The binder covered a patch of an HPt domain-containing protein from Microlunatus, where helices present small and hydrophobic side chains bordered by arginines. It was a minibinder of 67 residues. All structures and binding outcomes here were computed predictions, and none was measured experimentally.

Target sequence: MSEKNDTNAGRPSADGQSRSGGDPTTDISSGTSSGTSPDAAEALHRVADIADRARERNIGRAGDLAAWASIGRAGRISAEQRGEAAEIAHQLAGSAGTFGYQAATDVAREVERLFGEADGAEAWTRLTECVRDLVRRLQEPPELTALE

Starting binder, the initial lead: SKKEKQEAYTKLFKTVKKLDFSSDFSVLKNKLSSIFKKLGVEFPDDKKKLAKKIVDLLESFYKEAEN

Modelled complex:
């Protein structure tokens, strides 16, 4: 009992062969794609994945900003560190709105400004509140309002 | 400008999230062509190329925004 006799490649189709190819009308799909191809569906998943990666990166940035805000509130932040914190806020603002967090972009711009300019306890309290607000917004679902 | 491009990426993402890819290609082109123009990118010839280009554009923006 042997079974290789039916799959055999020794079939000459390889060359003088037809081309199954000889009627490669197989480019005819089964004709049931309703317009959303597998490629389109995959692209939509990858777009969602990009947005999730952007959100996770921005959550990390917000955590770093919270740490810098704490250090600054304690009076222990250097001018260089304030510049680094402002740059992190700048990066967050530059991408958050694109991926569904416009309000976080607006808050991140204020955080950037405050790291550059904050002076005195009131400013550091405001900065801490802004960073907490930023963290909260990024942990919520994206703004999915159908803006039509 | 950089601000205009960022706004175009935002519109691209928002439009794509609502987009019905079962629509005719001309409908997709009408919804997306001005965005592609603002990004300085030639509009693709068919839906398959369009889907791939959208992903490439958003991935590129994601990587650029890392800096």

The first mutant swapped binder Gln6 to Leu, Tyr9 to Leu, Tyr62 to Phe and Ala65 to Val. On the target, Gln6 had hydrogen-bonded to the Gly94 backbone, Tyr9 had grazed Thr98, Tyr62 had lain against Ile50, Arg53, Ala54 and Arg57, and the Ala65 backbone had bonded to Arg61. The mutant scored far below the start. It could not be placed reliably on the target, so no contacts explained the drop.

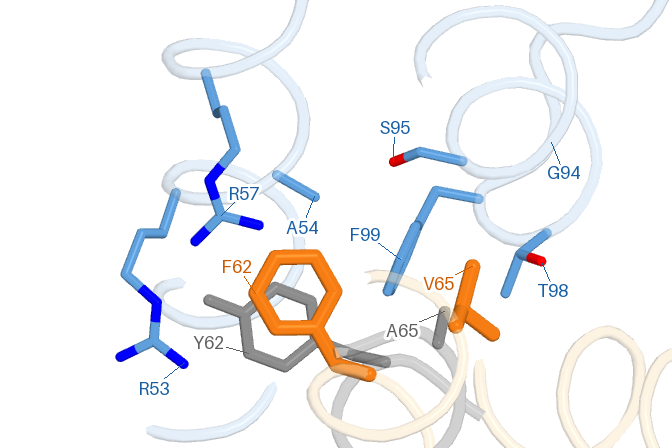
Tyr62 to Phe and Ala65 to Val near target Arg57 and Thr98, with old side chains gray, new ones orange and target residues blue. Each close-up shows one of several predicted models, with close polar atoms joined by dashes; the text follows the consensus of the predictions, so the two can differ.

Next came Thr10 to His, Lys14 to Phe, Val55 to Tyr and Tyr62 to Gln. Thr10 had hydrogen-bonded to target Thr98, Val55 had touched target Ala43 and Arg46, along the helix under Tyr62, and Lys14 had no steady partner. Predicted binding was much weaker, with no dependable arrangement. Crowding or lost aromatic packing may have contributed.

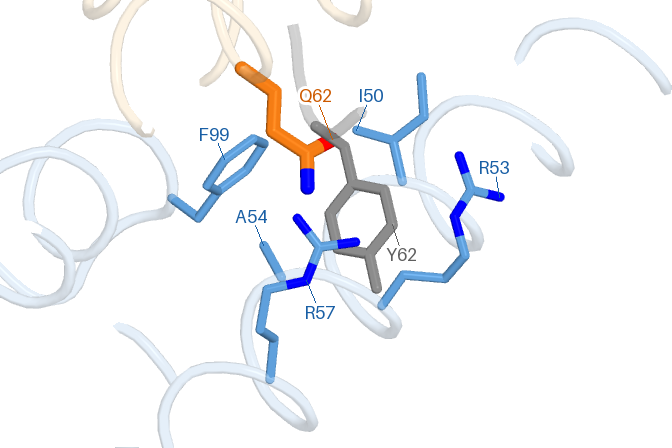
Tyr62 to Gln beside target Ile50, Arg53, Ala54 and Arg57.

Phe13 to Trp and Leu58 to Ile changed two residues resting on target Val47, with Phe13 also reaching target Ala51 and Phe99. The modelled interface deteriorated sharply, and the binder's placement became uncertain. Both swaps stayed hydrophobic, which suggests that shape mattered here.

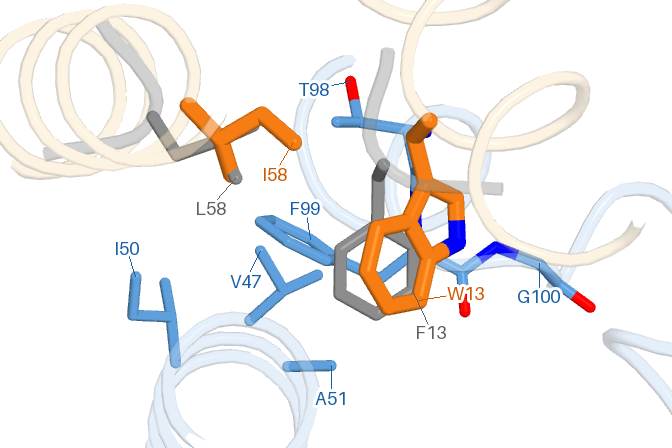
Phe13 to Trp and Leu58 to Ile around target Val47, Ala51 and Phe99.

Phe13 to Ser revisited that patch alongside Phe61 to Tyr, whose original ring met target Ser95, Thr98 and Phe99. This mutant scored far below the start and had no convincing fit. Small, polar serine probably left the hydrophobic patch uncovered.

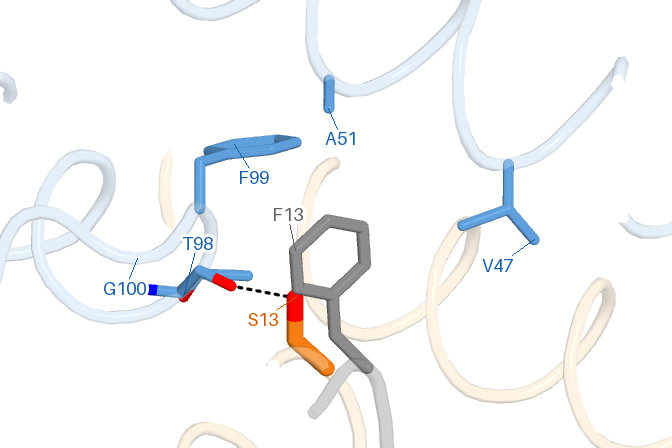
Phe13 to Ser opposite target Val47, Ala51 and Phe99.

Gln6 to Leu, Thr10 to Ile, Tyr62 to Phe and Glu66 to Lys altered the partners of target Gly94, Thr98 and, for the latter two, Arg57. They were predicted to destabilize the complex severely. No trustworthy contacts emerged, though a lysine among target arginines could have hurt.

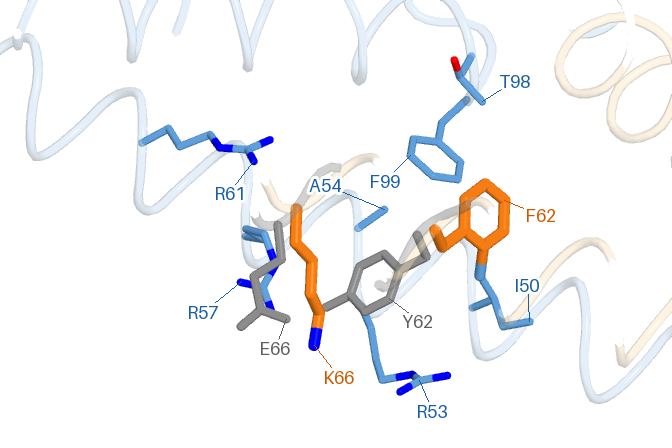
Tyr62 to Phe and Glu66 to Lys near target Arg53, Arg57 and Arg61.

Lys17 to Met replaced a residue with no lasting contact, and Glu66 to Gly one that leaned on target Arg57. The mutant was predicted to bind more tightly and became the current lead. Met17 and Phe13 both met target Leu144, while Gly66 only brushed target Arg57 and Arg61. Methionine plausibly extended the hydrophobic interface onto a target loop, but neither swap was tested alone.

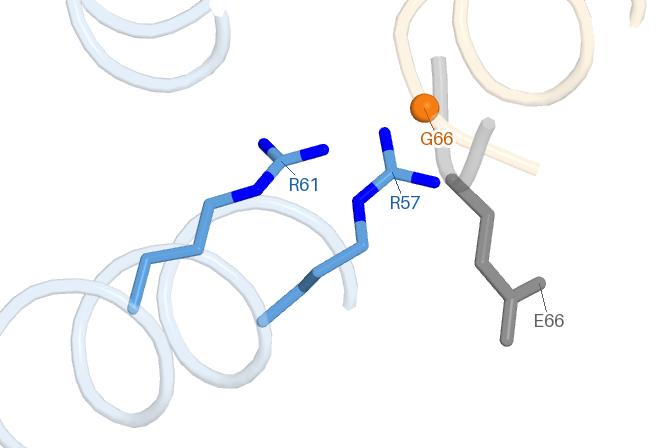
Glu66 to Gly beside target Arg57 and Arg61.

The next mutant combined Lys14 to Arg, Ser23 to Lys, Lys47 to Glu and Ala51 to Leu. Lys14 had bonded to the backbone of target Thr145, binder Ala51 had grazed target Asp39 and Ala43, and the others had no regular partners. The modelled interface improved, and all four swaps were kept. Leu51 settled against target Asp39, Ala40 and Ala43, perhaps filling space that alanine left open. Arg14 and Glu47 made only glancing contacts, and Lys23 nothing steady. Elsewhere, the backbone of binder Asn67 bonded to target Arg57 and Arg61.

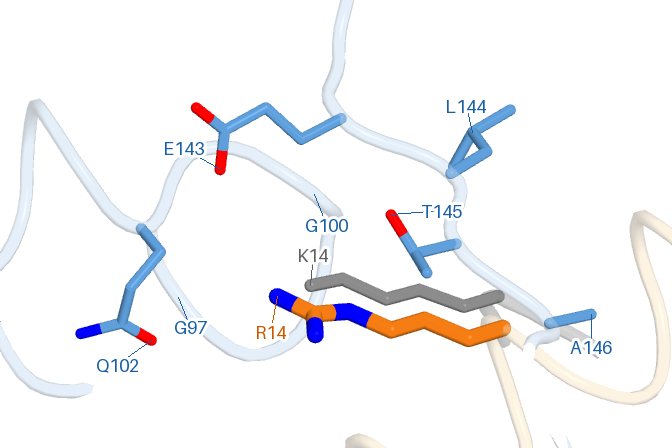
Lys14 to Arg near target Glu143, Leu144 and Thr145.

Thr10 to Val, Phe13 to Met, Glu47 to Asp and Phe61 to Val followed. Glu47 had skimmed target Ser37 and Ala40, while the rest gathered around target Thr98 and Phe99. The mutant scored level with the current lead, which stayed. Met13 reached target Val47, Thr98, Phe99 and Leu144, and Val61 kept packing, but Val10 lost the hydrogen bond. Nonaromatic hydrophobic residues could apparently serve in this combination.

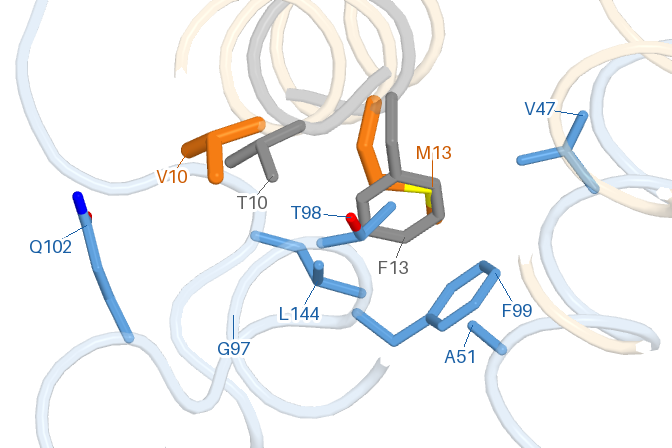
Phe13 to Met and Thr10 to Val near target Val47, Thr98 and Phe99.

Arg14 to Met changed a residue loosely touching target Glu143 and Thr145, while Phe61 to Tyr changed the ring over target Thr98 and Phe99. Predicted binding was about the same, and neither was adopted. Met14 lay against target Gly100, Leu144 and Leu147, and Tyr61 bonded to the target Gly94 backbone. Binder Asn67 lost its arginine bonds, possibly offsetting these gains. Tolerance of Tyr61 pointed to Ser13 as the earlier problem.

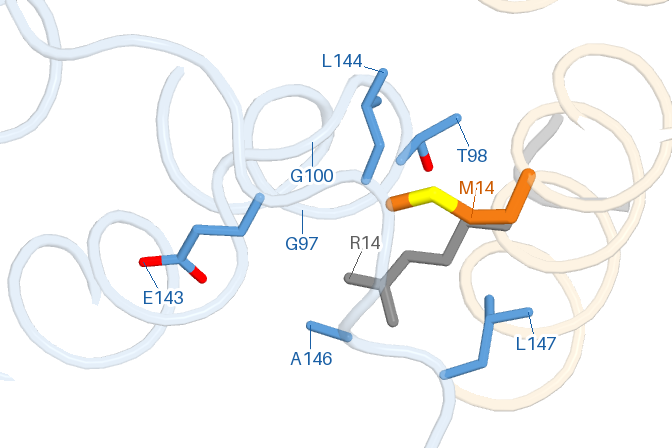
Arg14 to Met beside target Gly100, Leu144 and Leu147.

Another mutant combined Gln6 to Arg, Glu47 to Gln, Val55 to Ser and Glu59 to Gln. The old residues had respectively bonded to target Gly94, skimmed Ala40, rested on Ala43 and Arg46, and formed a salt bridge with Arg53. The modelled interface held steady, leaving the lead unchanged. Gln59 hydrogen-bonded to target Arg53, perhaps standing in for the bridge. Ser55 made little contact, and Arg6 approached the like charge of target Arg109, without evident net cost.

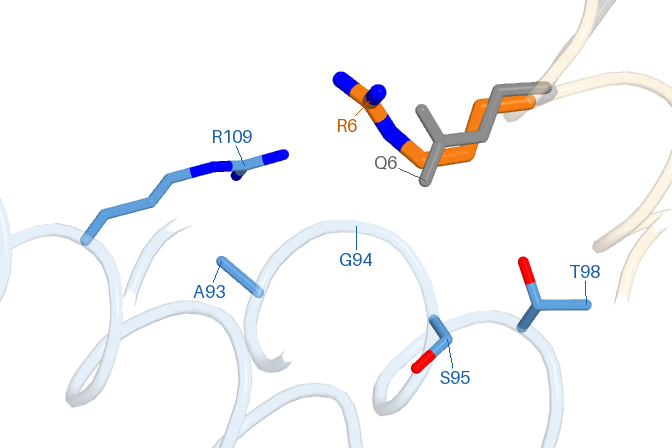
Gln6 to Arg near target Gly94 and Arg109.

Tyr62 to Asp and Asn67 to His replaced the ring spanning target Ile50 to Arg57 and the terminal residue bonded to target Arg57 and Arg61. The mutant was predicted to bind more weakly. Asp62 formed a salt bridge with target Arg57 but left Arg53 and Ala54, and His67 held no steady contact. A new charge pair apparently could not repay those losses.

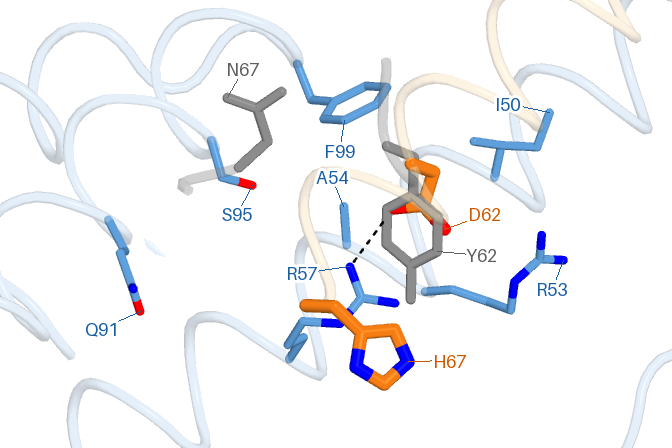
Tyr62 to Asp and Asn67 to His near target Ile50, Arg57 and Gln91.

Phe13 to Leu, Glu59 to Lys, Tyr62 to Phe and Gly66 to Lys came together. The originals had respectively covered target Val47, paired with Arg53, lain over Ala54 and grazed Gln91. The mutant scored far below the current lead. Leu13 lost target Val47 and Ala51, Lys59 lost the salt bridge, and Asn67 its arginine bonds. Phe62 kept tyrosine's contacts, and Lys66 met target Arg57 and Gln91. Thinner packing at position 13 was one plausible cause.

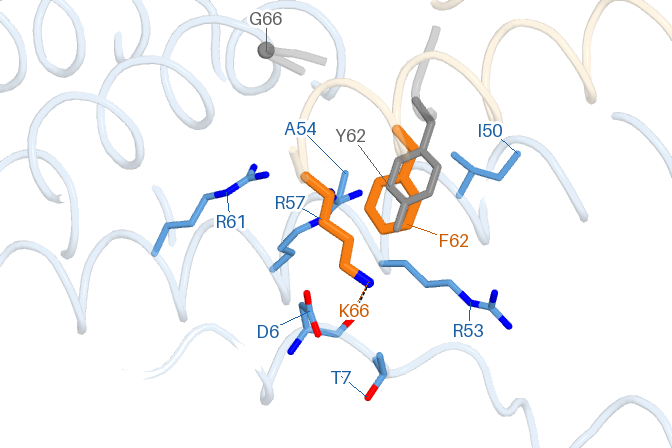
Tyr62 to Phe and Gly66 to Lys near target Arg53, Arg57 and Arg61.

Phe21 to Leu altered a loop residue on target Ala40 and Leu44, and Asn67 to Met the partner of target Arg57 and Arg61. Predicted stability hardly moved, so the lead remained. Leu21 kept only Ala40, but binder Met17 took up target Leu44, possibly compensating. The Met67 backbone bonded to target Gln91.

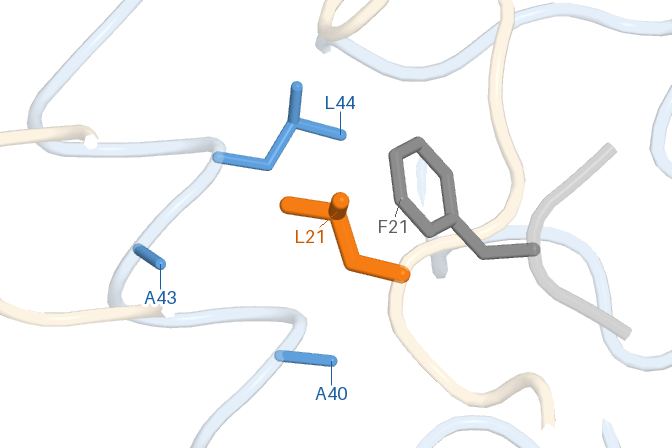
Phe21 to Leu beside target Ala40, Ala43 and Leu44.

Phe21 to Arg and Glu59 to Arg put positive charges at that same loop contact and at the bridge to target Arg53. The mutant scored about even with the current lead and was not kept. Arg21 had no stable partner, and Arg59 sat near positively charged target Arg46. Binder Val16 and Met17 gained packing on target Val47 and Leu44, but the contacts did not fully explain this tolerance.

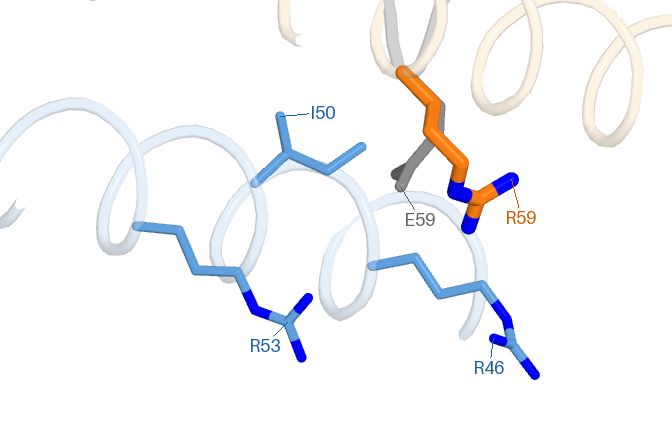
Glu59 to Arg among target Arg46, Ile50 and Arg53.

Leu51 to Ala shortened the side chain on target Asp39, Ala40 and Ala43, while Gly66 to Lys enlarged a residue grazing target Gln91. The pair was predicted to destabilize the complex. Binder Ala51 scarcely reached the target, and although the Lys66 backbone bonded to target Arg61, Asn67 lost its bonds. This supported a role for leucine without isolating it.

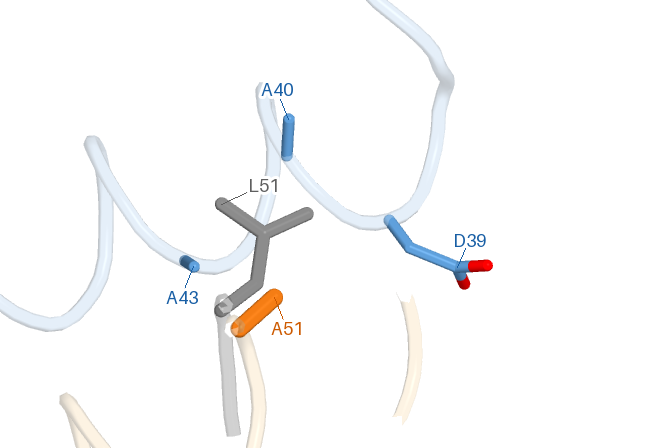
Leu51 to Ala opposite target Asp39, Ala40 and Ala43.

Gln6 to His and Lys18 to Thr replaced residues hydrogen-bonded to the backbones of target Gly94 and Leu144, respectively. Predicted binding tightened, and this mutant became the current lead. Both bonds disappeared, yet His6 still rested on target Gly94 and Thr18 on target Ala146, while binder Val16 regained target Val47. The first binder helix may have seated better, though the cause was unclear.

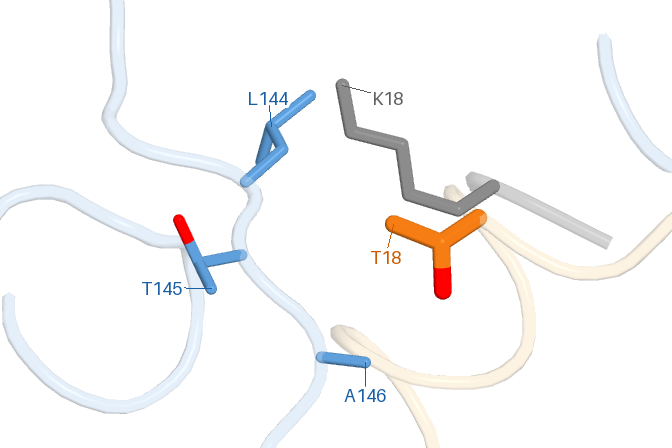
Lys18 to Thr beside target Leu144, Thr145 and Ala146.

That mutant was the best overall, scoring far above the start with a confidently modelled interface. It carried His6, Arg14, Met17, Thr18, Lys23, Glu47, Leu51 and Gly66.

Final binder: SKKEKHEAYTKLFRTVMTLDFSKDFSVLKNKLSSIFKKLGVEFPDDEKKLLKKIVDLLESFYKEAGN

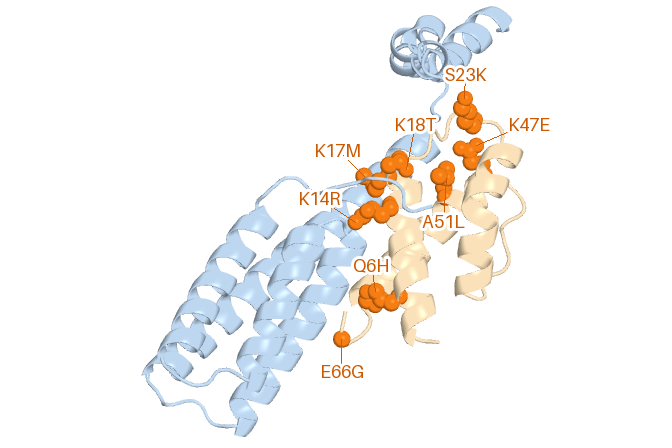
The final complex, with the target pale blue, the binder pale orange and side chains that differ from the start as orange spheres.

The predictions favored a hydrophobic binder face, with Phe13, Val16, Met17 and Leu58 around target Val47, Phe13 and Met17 also reaching target Leu144, and Leu51 on target Ala40 and Ala43. They favored tyrosine at binder position 62 along target Ile50 to Arg57, followed by a tail containing Gly66 whose backbone met the target arginines. Position 61 accepted Phe, Tyr or Val against target Thr98 and Phe99, His6 and Thr18 suited the edges, and positions 21 and 59 tolerated varied chemistry. Because swaps always came in groups, the cautions are tentative: the predictions argued against Trp, Ser or Leu at position 13, replacing Tyr62, shrinking Leu51, and lysine at position 66.